# Substitutions in a minibinder directed at 2-phospho-L-lactate guanylyltransferase

The target was 2-phospho-L-lactate guanylyltransferase from Actinomycetota.

Target sequence: MTHSIAVLIPVKSFADAKHRLAEVMGANERAALARNMAETVIAAAAPLPVTVVCDDQQVADWATGQGAAVVWADQPGLNAAVQCGVTALAAQGVAQVVVAHGDLPRATQLAPCAEFVGVTLVPDRHNDGTPVAVVPAEAGFVFAYGPGSYAKHVAEAERLGLPWRSLRDPDLGHDVDEPDDLEGAGL

Starting minibinder sequence: NDKNKRYFEIALYIKDGKYILEISYFKGDEELAFAKFTIKPKDFSYERLIRLINETMAIMRKR

No measurements underlie this account, in which every structure and every outcome is a computed prediction.

## E31D and L32E

The first variant combined E31D and L32E in the binder's third strand, and its predicted effect was strongly negative relative to the starting design. Position 31 only grazed target R168 with either side chain, and E32 kept the backbone hydrogen bond that L32 had made with R168. These contacts did not explain the loss, although glutamate generally suits a strand less well than leucine, and aspartate less well still. The starting design remained the baseline.

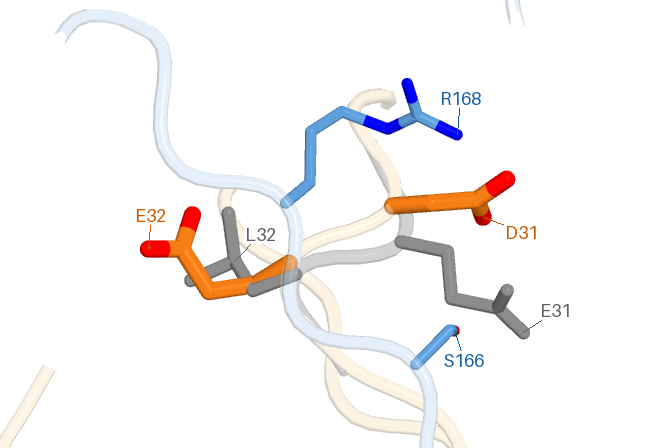
Binder substitutions L32E and E31D beside target S166 and R168, with old side chains in gray, new ones in orange and target residues in blue. The close-ups each come from a single predicted structure, whose polar contacts are dashed; the discussion ignores those that don't recur across predictions.

## D2L and F8I

D2L, in a loop near the binder's N terminus, and F8I, in its first strand, were together computed to be highly favorable. Neither position made a lasting contact with the target before or after. Elsewhere, in the binder's helix, I59 gained packing against target F116, and K62 against target E115. The benefit may therefore have been indirect, through a shift in how the fold presented its helix, but it could not be assigned to either substitution alone. Both were carried into the new baseline.

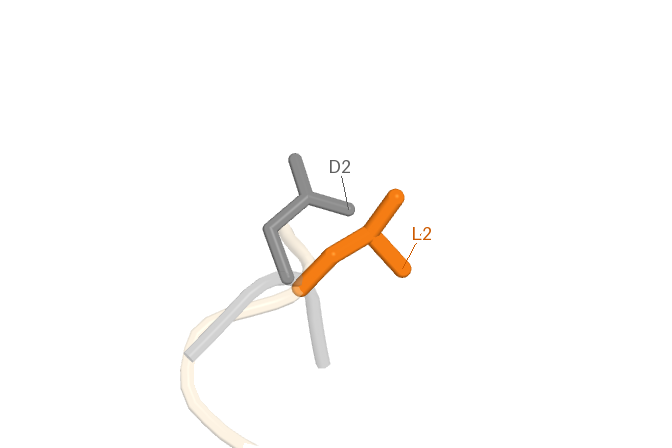
Binder substitution D2L, with no target residue near enough to be drawn.

## F34P and A35G

The calculation strongly disfavored the third-strand pair F34P and A35G. In the baseline, F34 lay against target W164 and shared a backbone hydrogen bond with S166, while A35 rested on target F116 and R165. The variant could not be placed reliably on the target. Proline lacks an amide hydrogen and glycine makes the backbone more flexible, so the pair plausibly disrupted the strand that paired with the target. Neither was retained.

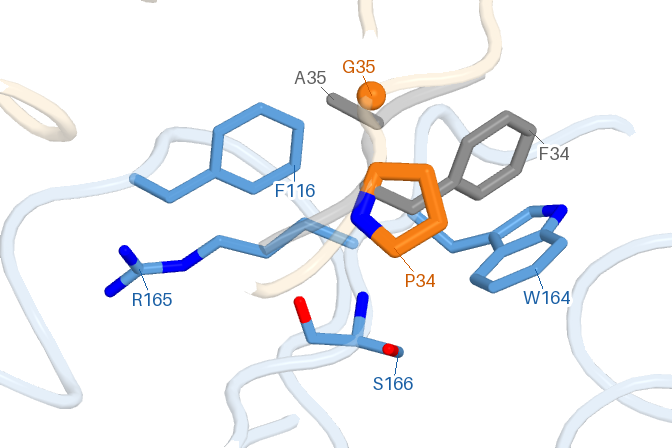
F34P and A35G with target F116, W164, R165 and S166, the variant being superimposed on the earlier design's pose.

## A33D

A33D, a single substitution in the third strand, was predicted to be beneficial. The alanine had only brushed target S166 and L167, whereas the aspartate lay against target R165 and formed a salt bridge with it. Binder A35 lost its packing against R165, and binder R63 lost its salt bridge to target D169. Placing a negative charge beside the target's arginine apparently outweighed both losses, and D33 joined L2 and I8 in the baseline.

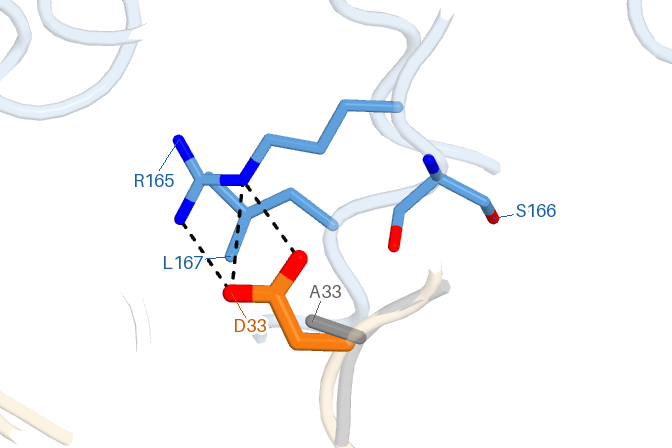
Binder substitution A33D beside target R165, S166 and L167.

## L32A and K36P

Combining L32A with K36P in the third strand had a large negative predicted effect. L32 had made a backbone hydrogen bond with target R168. K36 had contacted target E158 and W164, forming a salt bridge with the former and a backbone hydrogen bond with the latter. No dependable bound arrangement emerged for the variant. Proline could supply neither the charge nor the amide hydrogen of lysine, which made it the likelier cause, although L32A was not tested separately. The baseline was kept.

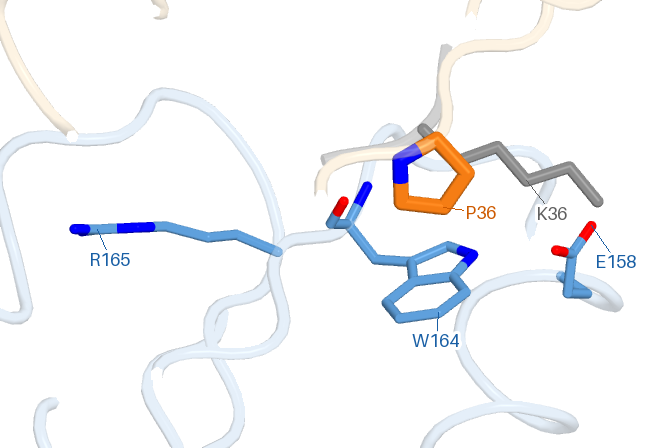
K36P with target E158, W164 and R165, the variant being overlaid on the earlier design's pose.

## F34Q and I59Y

A variant carrying F34Q in the third strand and I59Y in the helix was computed to be highly unfavorable. Baseline F34 had leaned on target W164, and I59 on target E115 and F116, but the variant's position on the target was uncertain. Glutamine replaced an aromatic ring with a polar amide, and tyrosine may have been too bulky for the space that isoleucine filled. Either could have been responsible, and both were discarded.

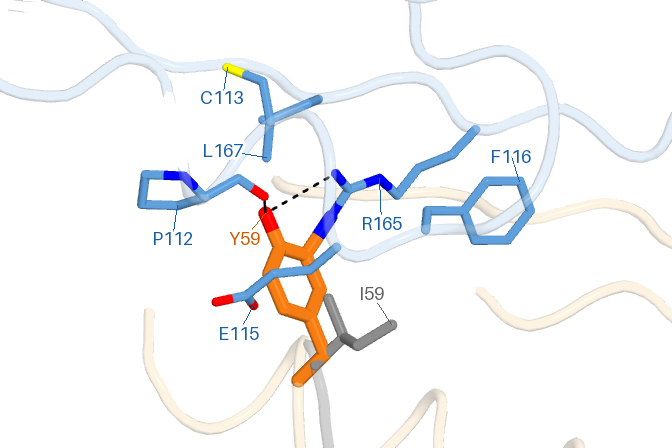
Binder substitution I59Y among target P112, C113, E115, F116, R165 and L167.

## K36Y and I59L

Together, K36Y in the third strand and I59L in the helix were expected to reduce affinity. Y36 preserved the packing against target E158 and W164 and the backbone hydrogen bond to W164, but its uncharged side chain could not form the salt bridge to E158. L59 still met target E115 and F116 and additionally reached R165. The missing charge pair was the most plausible explanation, and the baseline did not change.

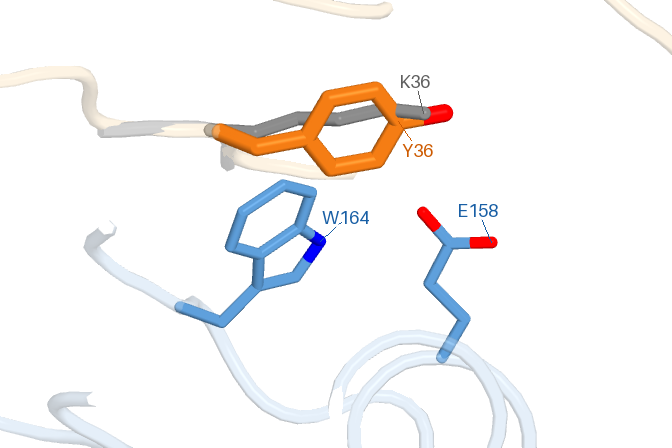
Binder substitution K36Y beside target E158 and W164.

## E31K and F34L

The third-strand substitutions E31K and F34L were disfavored by the calculation. Position 31 remained in marginal contact with target R168, though it now carried the same charge as that arginine. L34 maintained the backbone hydrogen bond to target S166 but lost the packing against W164. This suggested that an aromatic ring reached the tryptophan better than a smaller aliphatic group, although the charge reversal may also have contributed. The variant was set aside.

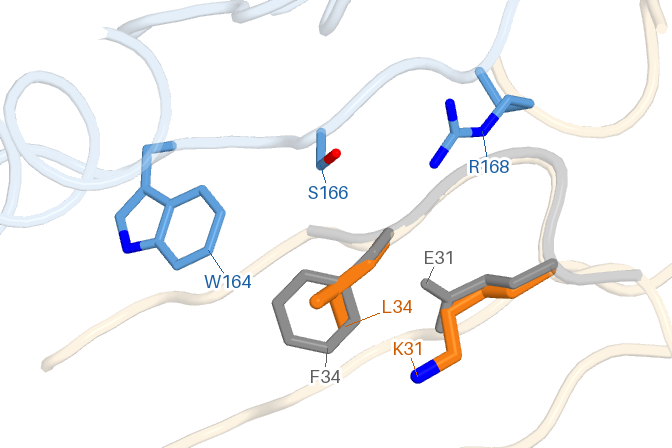
Binder substitutions F34L and E31K with target W164, S166 and R168.

## D33V and A35I

D33V with A35I, both in the third strand, was predicted to be strongly deleterious. Valine gave up the salt bridge and packing with target R165 and only skimmed R165, S166 and L167. I35 kept the contact with target F116 and added R165, while binder I59 lost its packing against target E115. Both new residues ordinarily suit strands, so the lost charge pair or crowding at position 35 seemed a likelier cause than poor strand formation. Neither was carried forward.

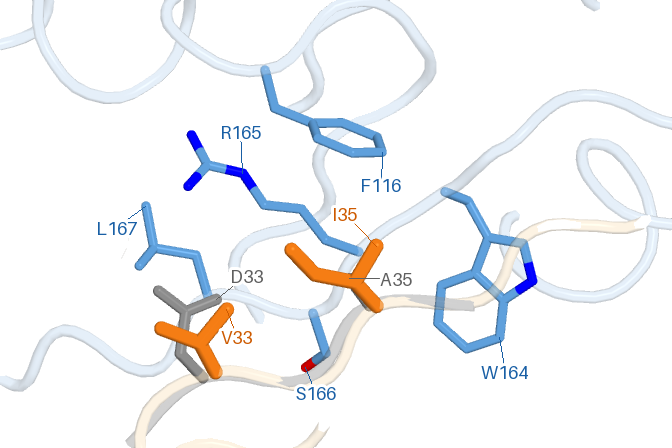
Binder substitutions A35I and D33V with target F116, W164, R165, S166 and L167.

## A35L

On its own, A35L was expected to reduce affinity greatly. Leucine at this third-strand position contacted target F116, as alanine had, and also R165, so no lost contact accounted for the result. A reasonable inference was that the site had room only for a small side chain, and that a larger one strained the fit even while touching more of the target. The baseline kept its alanine.

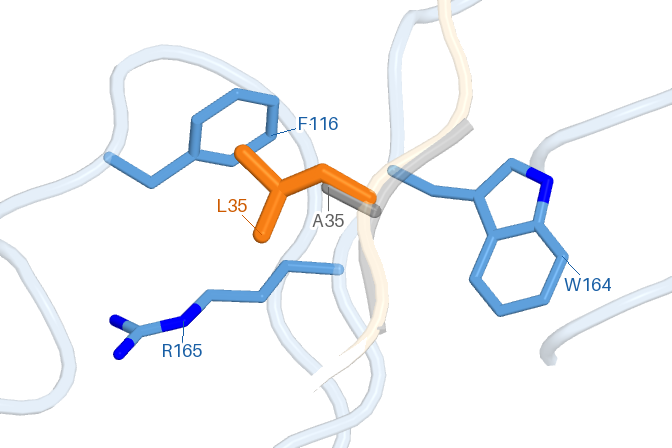
Binder substitution A35L beside target F116, W164 and R165.

## E31Y and A35L

When E31Y accompanied A35L in the same strand, the predicted effect was strongly negative. E31 had scarcely met target R168 and A35 had sat against target F116, but the variant's placement was too uncertain for new contacts to be assigned. Because A35L alone had been very unfavorable, it may have sufficed here, with tyrosine offering no evident rescue. The baseline stood.

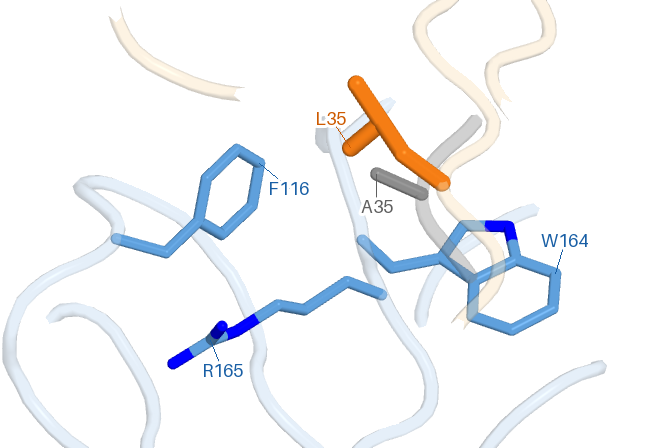
A35L in the variant also bearing E31Y, with target F116, W164 and R165.

## D33N and K62H

The calculation heavily disfavored D33N in the third strand combined with K62H in the helix. Asparagine resembles aspartate in size but lacks its charge, and N33 made only glancing contact with target R165, S166 and L167. H62 had no persistent contact, whereas K62 had lain against target E115 and formed a salt bridge with it. Binder A35 regained packing against R165, which did not compensate. The result pointed to the importance of complementary charges without separating the two positions, and both substitutions were dropped.

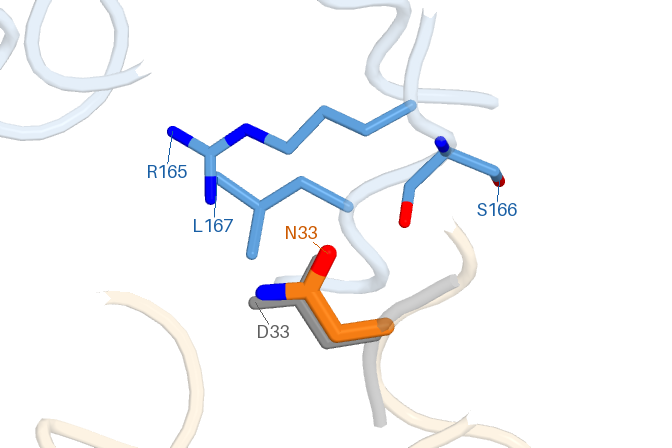
Binder substitution D33N beside target R165, S166 and L167.

## L32F

L32F, in the third strand, was predicted to be essentially neutral. The backbone hydrogen bond with target R168 persisted, consistent with an interaction that did not involve the side chain. Binder D33 gained packing against target L167, and binder R63 recovered its salt bridge to target D169, yet these additions brought no clear benefit. Leucine stayed in the baseline.

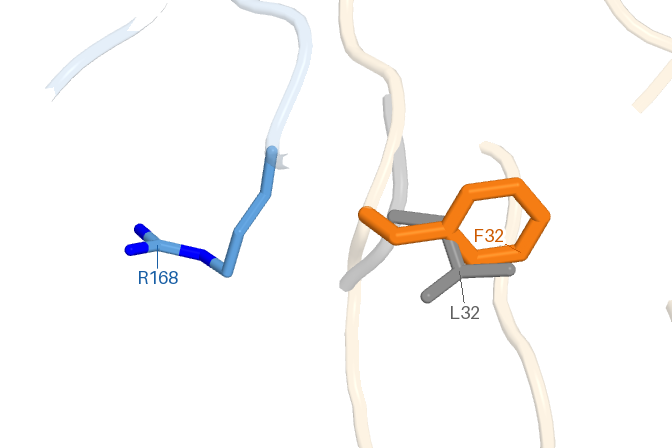
Binder substitution L32F beside target R168.

## A35L and R63K

Pairing A35L in the third strand with R63K at the binder's C terminus was computed to be very unfavorable. L35 again contacted target F116 and R165. R63 had rested against target L167 and hydrogen-bonded to the backbone of R168, whereas K63 lost both interactions and brought its positive charge close to target R165. Repulsion may have added to the cost already seen for A35L, but its share could not be determined. The baseline was retained.

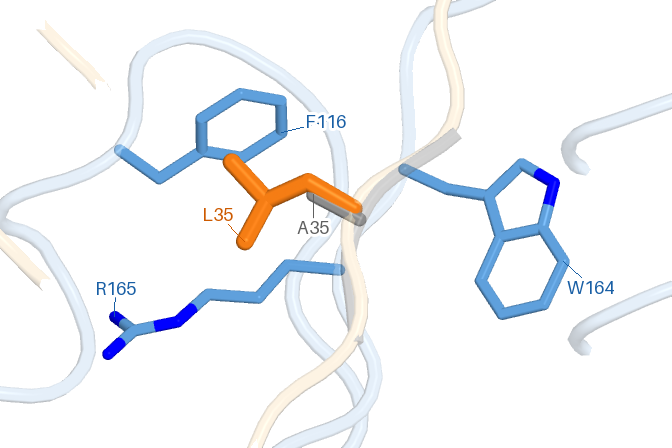
A35L in the variant also bearing R63K, with target F116, W164 and R165.

## I59L

The helix substitution I59L, made alone, left predicted affinity about the same. Leucine preserved the packing against target E115 and F116 and added R165, while binder E31 gained a salt bridge to target R168. The site apparently accepted either of these equally sized aliphatic residues, which strengthened the inference that K36Y had caused the loss when combined with I59L. The baseline kept I59.

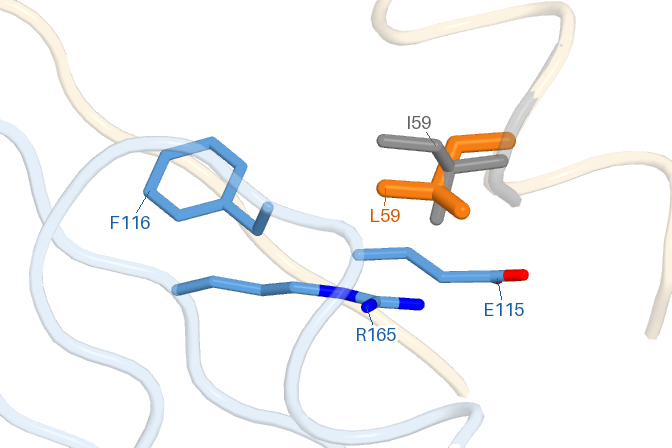
Binder substitution I59L beside target E115, F116 and R165.

## K36R and R63N

K36R in the third strand and R63N at the C terminus were jointly predicted to be neutral. R36 no longer packed against target E158, but it kept the salt bridge to that residue, along with the packing and backbone hydrogen bond to W164. N63 gave up the contacts of R63 and only lightly touched target R165 and L167, while binder A35 regained packing against R165. Either positive residue thus seemed to serve at position 36, and R63 appeared dispensable, although opposing effects could have cancelled. Neither substitution was adopted.

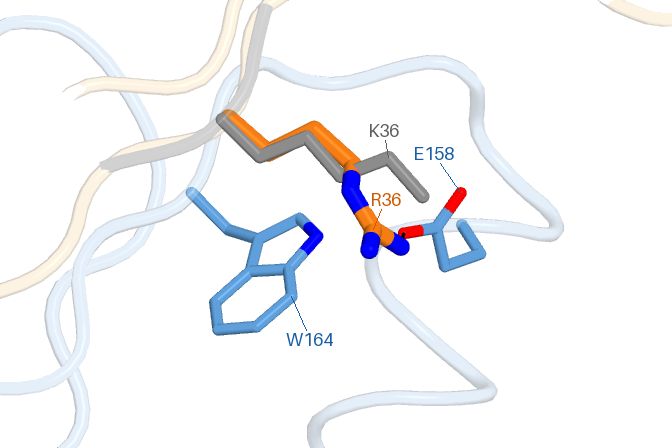
Binder substitution K36R beside target E158 and W164.

## The design carrying D2L, F8I and A33D

The best design overall carried D2L, F8I and A33D. It was computed to be far more favorable than the starting design, and its interface was predicted with confidence.

Final minibinder sequence: NLKNKRYIEIALYIKDGKYILEISYFKGDEELDFAKFTIKPKDFSYERLIRLINETMAIMRKR

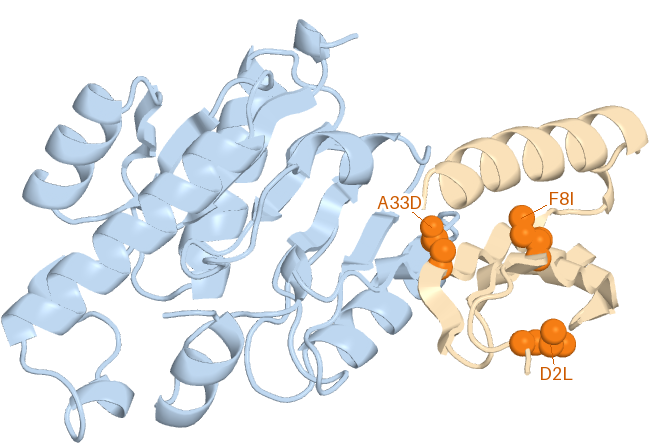
The whole final complex, with the target in pale blue, the binder in pale orange and side chains that differ from the start as orange spheres.

## What the predictions favored against this target

The predictions favored a binder strand paired with the target's strand from W164 to R168, held by backbone hydrogen bonds from binder positions 32, 34 and 36 to target R168, S166 and W164, respectively. Around this pairing they favored complementary charges: aspartate at binder position 33 for target R165, lysine or arginine at 36 for target E158, and lysine at 62 for target E115. Of these, only the benefit of D33 was isolated by a single substitution.

The preferred nonpolar surface comprised phenylalanine at binder position 34 against target W164, a small alanine at 35 against target F116, and isoleucine or leucine at 59 against target E115 and F116. Binder F37 also covered target F116 and P163 but was never varied. Position 32 accepted leucine or phenylalanine, and the binder pair L2 and I8 was strongly favored despite making no steady contact with the target.

The clearest feature to avoid was bulk at binder position 35, where every variant with leucine or isoleucine was strongly disfavored, even when it gained contacts. On the less direct evidence of paired substitutions, the predictions also argued against proline or glycine in the pairing strand, the combination of D31 and E32, loss of the aromatic ring at position 34, and removal of the charges at positions 33, 36 and 62.